Student: What is the target, and where does the binder sit?

Tutor: It is a bacterial GNAT family N-acetyltransferase, possibly just one domain of it. The binder, a nanobody, sits against several strands and their neighbouring loops. All structures and binding effects here are computed predictions, not experimental findings.

Student: Here are the sequences, numbered sequentially rather than by an antibody scheme.

Target: MIEVTQNNRETKGEFSANFDGRPAGLMTYSWAGDDKIIIDHTEVEPAYNGKGVGKAMVYKAVEFARENNLKIIPLCPFAKATFQKNEDIRDVL

Starting nanobody: DVQLQASGGGSVQAGGSLRLSCVASQNIFENSPSGWYRQVPGSQRERVALILGDYIEYAGSVEGRFTISRDNAKNSIYLQMNNLKPEDSAVYYCRADSDRTYWGQGTQVTVSS

What touches what at the outset?

Tutor: In the binder's CDR2, L50 rests on target A32, L52 on I38 and L75, and Y55 on I73 and L75, while E57 forms a salt bridge with target K36. P33 in CDR1 meets target S30. In CDR3, D97 lies against target T11, and the S98 backbone hydrogen-bonds to it. Framework R47 bonds to the backbone of target A32, near the like-charged K36.

Student: Do L52F and G53K in CDR2 improve complementarity with the target?

Tutor: Yes, predicted binding improves, and this becomes the current lead. F52 keeps leucine's contacts with target I38 and L75 and also reaches S30 and D40. G53 has no steady partner, whereas K53 lies against target L75. The broad ring and lysine's hydrocarbon stem plausibly cover more of this greasy patch, though the credit cannot be divided.

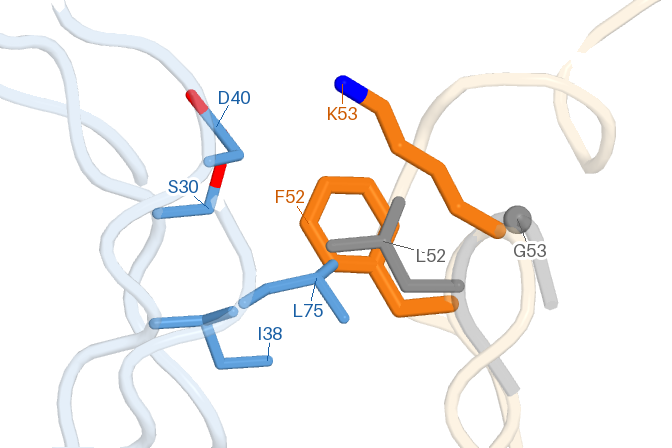
L52F and G53K beside target S30, I38, D40 and L75, with old side chains gray, new ones orange and target residues blue. Dashes in these pictures mark polar contacts in a single prediction; the discussion ignores those that don't recur across predictions.

Student: Can I order F52L with Y55N without worrying about losing binding?

Tutor: No, predicted binding drops, so the current lead stays. L52 loses target S30. N55 keeps L75 and bonds to the backbone of target D40, but gives up I73. The pose shifts: binder N31 gains a backbone bond to target K12, and P33 and L50 reach I38, but the R47 bond, E57 salt bridge and D97 contact disappear. The new contacts apparently cannot make up for removing both rings.

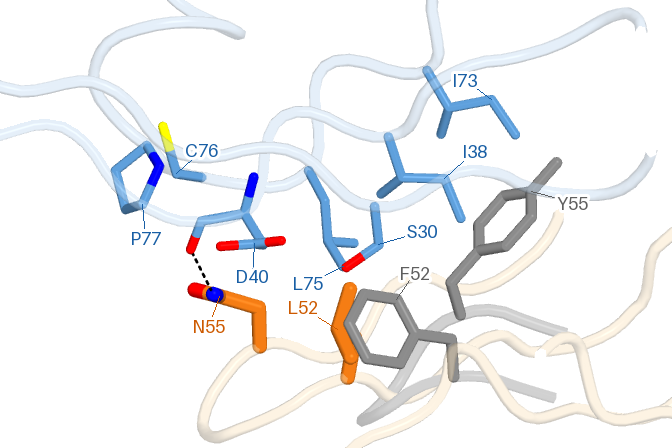
F52L and Y55N with target S30, I38, D40, I73 and L75.

Student: Would you expect P33V in CDR1 to help the binder engage?

Tutor: Yes, it should help greatly, and it joins the current lead. Where proline touches target S30, valine settles against A32. The binder's N31 also gains a backbone hydrogen bond to target K12, and Y55 reaches target I38. Valine is compact and hydrophobic but lacks proline's backbone constraint, so it may let the loop seat better.

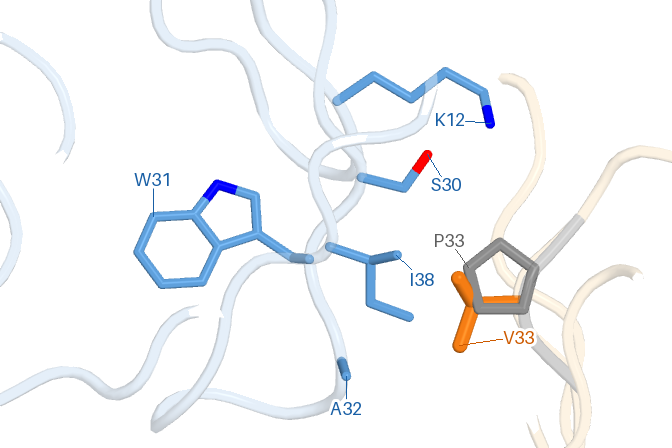
P33V among target K12, S30, W31, A32 and I38.

Student: Do N31S and L50K make for a better fit?

Tutor: No, predicted binding worsens sharply, and neither is kept. In the current lead, N31 bonds to target K12 through the backbone and L50 rests on target A32. The variant has no reliable placement, so its contacts are unknown. Serine might change the loop's shape, or lysine might sit poorly near target K36, but either is conjecture.

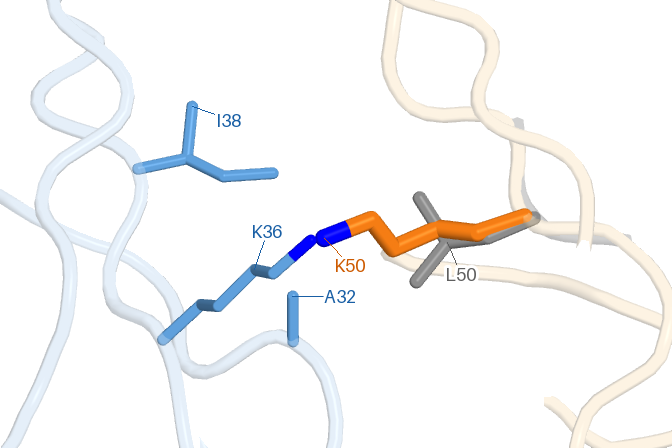
L50K overlaid on the earlier pose, near target A32, K36 and I38.

Student: Is it safe to order L50R with S98G?

Tutor: Yes, binding is predicted to improve, and both enter the current lead. R50 keeps leucine's contact with target A32, despite bringing positive charge near K36. G98 preserves the backbone bond to target T11, and D97 gains one to K12. Binder R47 loses a salt bridge it has by now with target D35, but also escapes its proximity to K36. Glycine may help CDR3 settle, though neither edit is tested alone. Positive charge at 50 is evidently tolerable, so it is an incomplete explanation for the previous round.

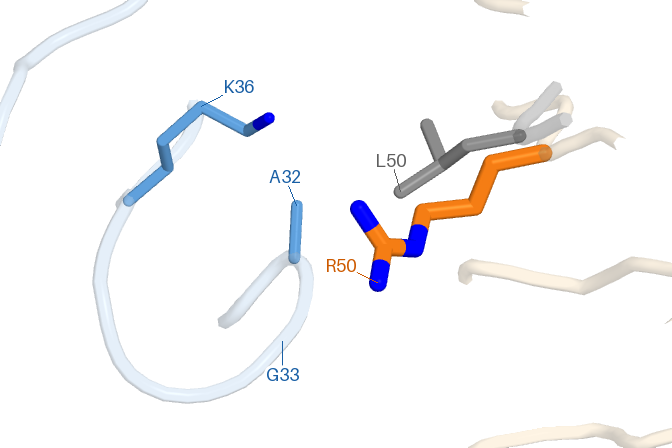
L50R beside target A32, G33 and K36.

Student: Should V33I and F52K help engagement?

Tutor: No, they are predicted to hinder it severely, and the current lead stands. V33 now only grazes target S30, W31, A32 and I38, while F52 covers S30, I38, D40 and L75. No dependable pose emerges for the variant. Trading that ring for a flexible, charged chain is a plausible cause, though isoleucine's extra bulk could contribute.

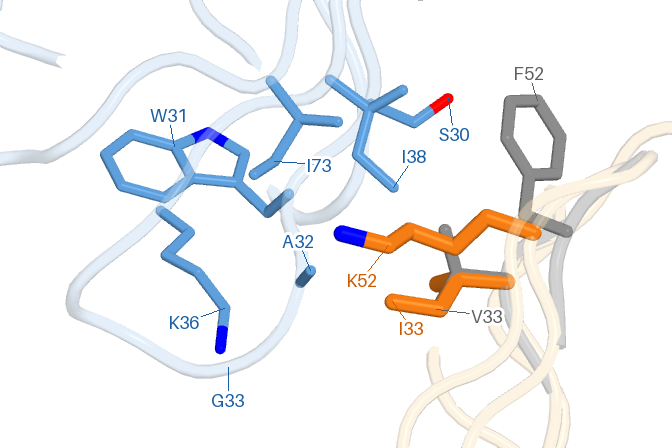
F52K and V33I overlaid on the earlier pose, near target S30, W31, A32 and I38.

Student: Do V33W and D97T improve complementarity?

Tutor: No, modelled binding is much worse, with no trustworthy pose, so both are dropped. Tryptophan may be too large for valine's spot beside target A32. Threonine replaces D97, which lies against target T11 and bonds to K12 through the backbone, and branching might disturb that arrangement.

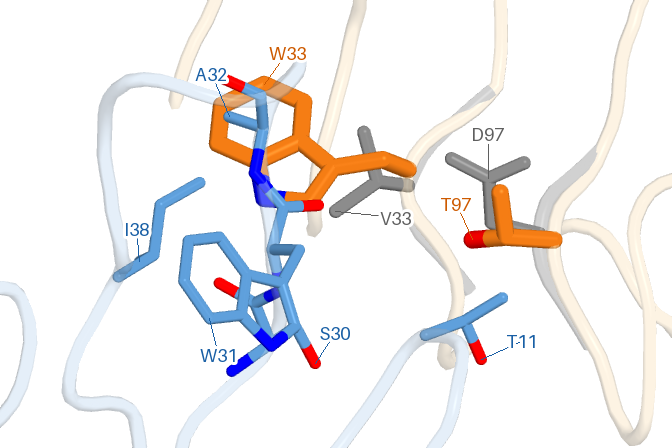
V33W and D97T overlaid on the earlier pose, near target T11, S30, W31, A32 and I38.

Student: Can I order S32F with T101S and keep binding?

Tutor: No, binding likely falls steeply, and the current lead remains. Binder S32 just brushes target K12, and T101 in CDR3 makes a backbone bond to target E10. Serine could in principle keep that bond, while phenylalanine might crowd CDR1, but the variant's placement is too uncertain to tell.

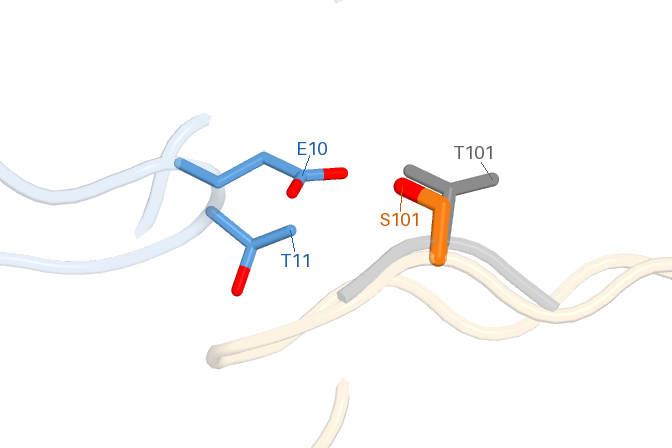
T101S overlaid on the earlier pose, beside target E10 and T11.

Student: Would you expect R50H and D97G to help?

Tutor: No, engagement should suffer badly, so neither carries forward. The variant finds no convincing pose. Histidine may not reproduce arginine's contact with target A32, and glycine removes the side chain beside target T11, perhaps loosening the backbone that bonds to K12.

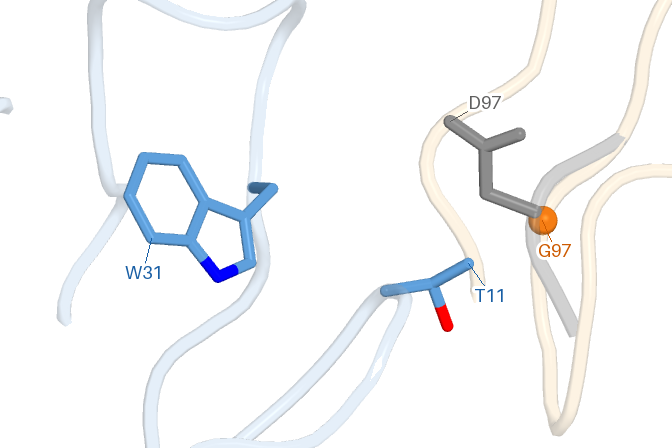
D97G overlaid on the earlier pose, near target T11 and W31.

Student: Does the interface fit better with Y55F and D97L?

Tutor: No, predicted binding worsens greatly, the pose is unresolved, and both are set aside. Y55 lies on target I38, I73 and L75, which phenylalanine should also suit. That casts suspicion on replacing D97 with a hydrophobe beside the polar target T11 and K12, although tyrosine's hydroxyl may matter too.

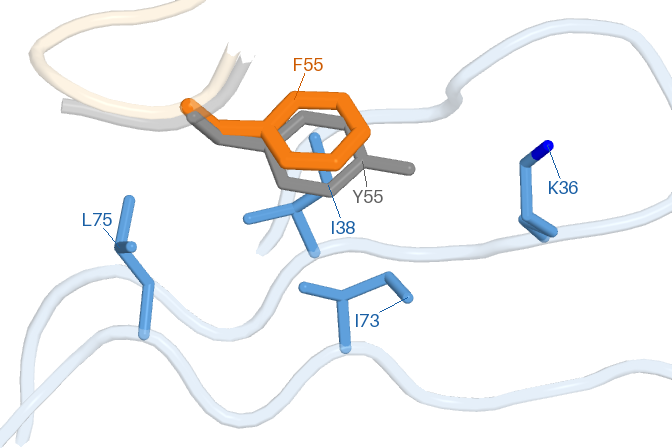
Y55F overlaid on the earlier pose, with target K36, I38, I73 and L75.

Student: Could I order F52S without losing binding?

Tutor: No, a large loss is predicted, and F52 stays. This edit alone leaves the binder without a credible placement. Serine is probably too small and polar to replace a ring spanning target S30, I38, D40 and L75.

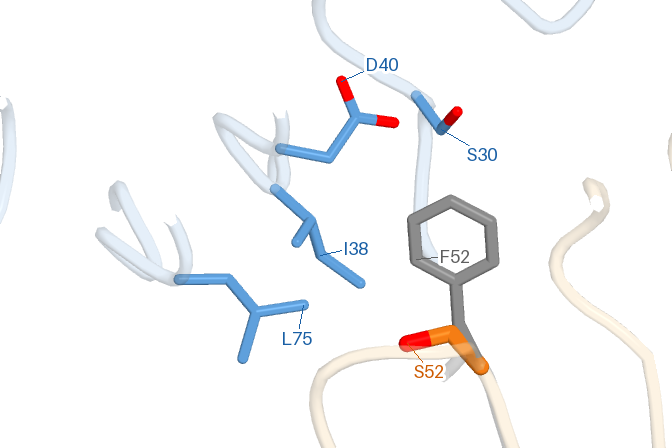
F52S overlaid on the earlier pose, facing target S30, I38, D40 and L75.

Student: Would E57D and D99H help the binder engage?

Tutor: No, they should hinder it greatly, so the current lead holds. Aspartate keeps E57's charge but may be too short to bridge to target K36. D99 in CDR3 only skims target E10 and T11. With no settled pose, either edit could be responsible.

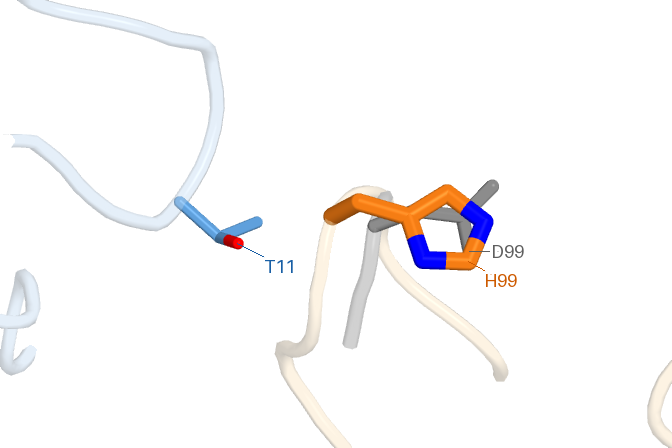
D99H overlaid on the earlier pose, next to target T11.

Student: Do D99F and T101S improve complementarity?

Tutor: No, computed binding is far worse, again without a reliable pose, and both are discarded. D99's slight contact with target E10 and T11 explains little, and T101's bond to E10 uses the backbone. These side chains may support CDR3's shape, but neither is isolated.

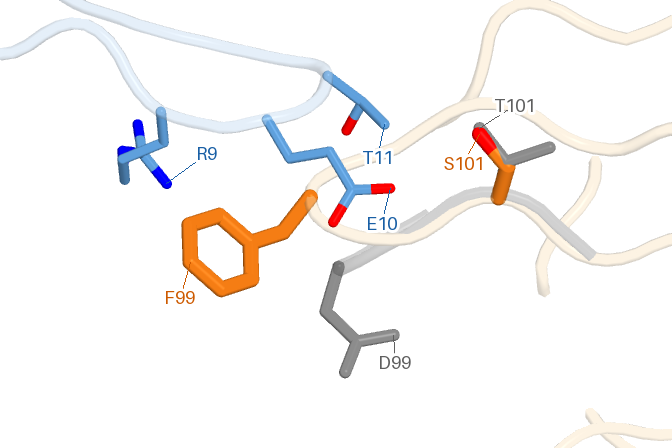
D99F and T101S overlaid on the earlier pose, near target R9, E10 and T11.

Student: Can I order F52R without worry?

Tutor: No, binding is expected to drop sharply, and the current lead is unchanged. Arginine could conceivably pair with target D40, yet no firm pose appears. Since both serine and arginine do poorly here, phenylalanine's hydrophobic cover over target I38 and L75 seems to matter more than length alone.

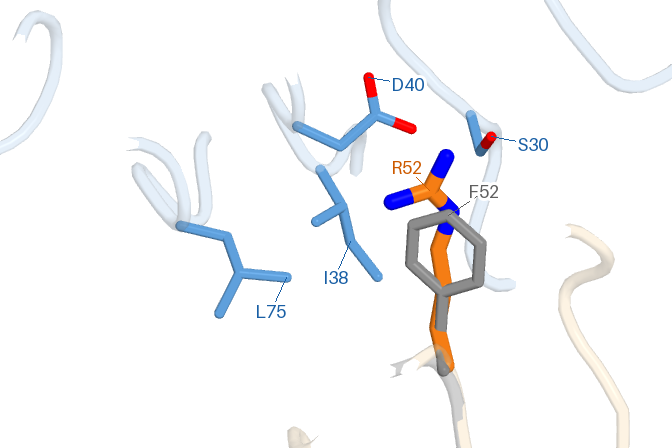
F52R overlaid on the earlier pose, facing target S30, I38, D40 and L75.

Student: Would you expect Y55P and R100T to help?

Tutor: No, they should impair engagement heavily, and neither is retained. Proline removes the ring lying over target I38, I73 and L75 and may distort CDR2. R100 in CDR3 has only glancing contact with target E10 and T11. Position 55 is the likelier cause, but there is no dependable pose to confirm it.

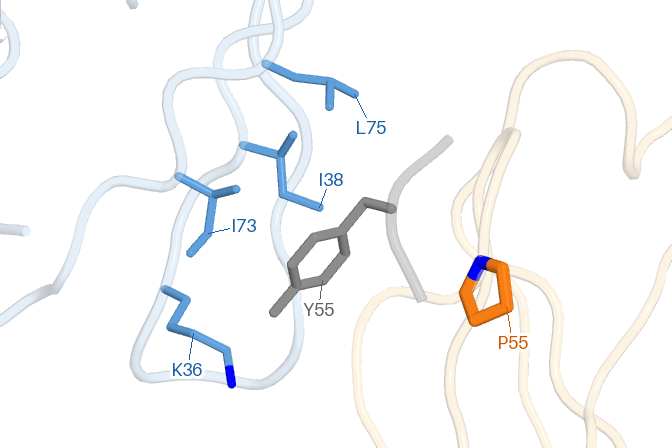
Y55P overlaid on the earlier pose, with target K36, I38, I73 and L75.

Student: Do S32D and D97H improve the fit?

Tutor: No, predicted binding is far worse, so the current lead stays. D32 turns serine's faint contact with target K12 into a salt bridge. H97 keeps target T11, meets W31 and bonds to its backbone, but lacks D97's backbone bond to K12. That loss may matter, though these attractive contacts do not explain so large a drop.

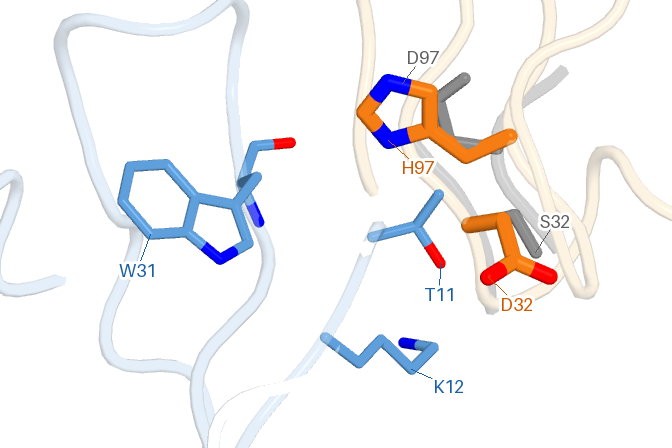
D97H and S32D with target T11, K12 and W31.

Student: Which design comes out best overall?

Tutor: The one from round five, carrying P33V, L50R, L52F, G53K and S98G. Its interface is modelled confidently, and its predicted binding is far better than the start's.

Final nanobody: DVQLQASGGGSVQAGGSLRLSCVASQNIFENSVSGWYRQVPGSQRERVARIFKDYIEYAGSVEGRFTISRDNAKNSIYLQMNNLKPEDSAVYYCRADGDRTYWGQGTQVTVSS

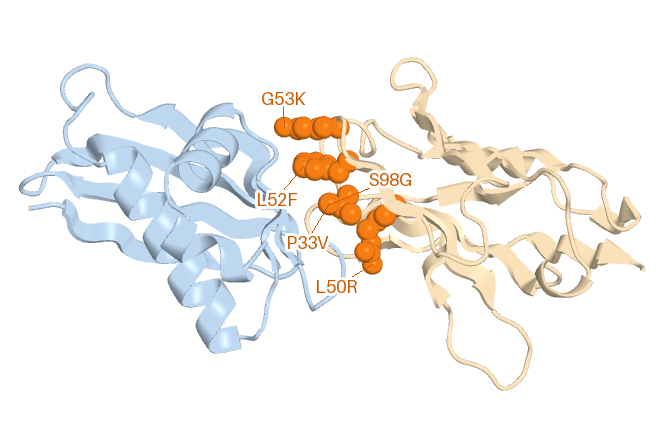
The final complex, with the target pale blue, the binder pale orange and side chains that differ from the start as orange spheres.

Student: So what does this target want from a binder?

Tutor: The predictions favor hydrophobic cover over target I38, I73 and L75, supplied by binder F52 and Y55, with K53 alongside. They favor compact valine over proline at 33, accommodate R50 against target A32, and retain E57 opposite target K36. Along target E10, T11 and K12, the best design makes backbone hydrogen bonds through N31, D97, G98 and T101.

The clearest thing to avoid is a small polar or positively charged residue at 52. Replacing Y55 or D97, or adding bulk at 32 or 33, also looks risky, though that evidence comes only from paired edits.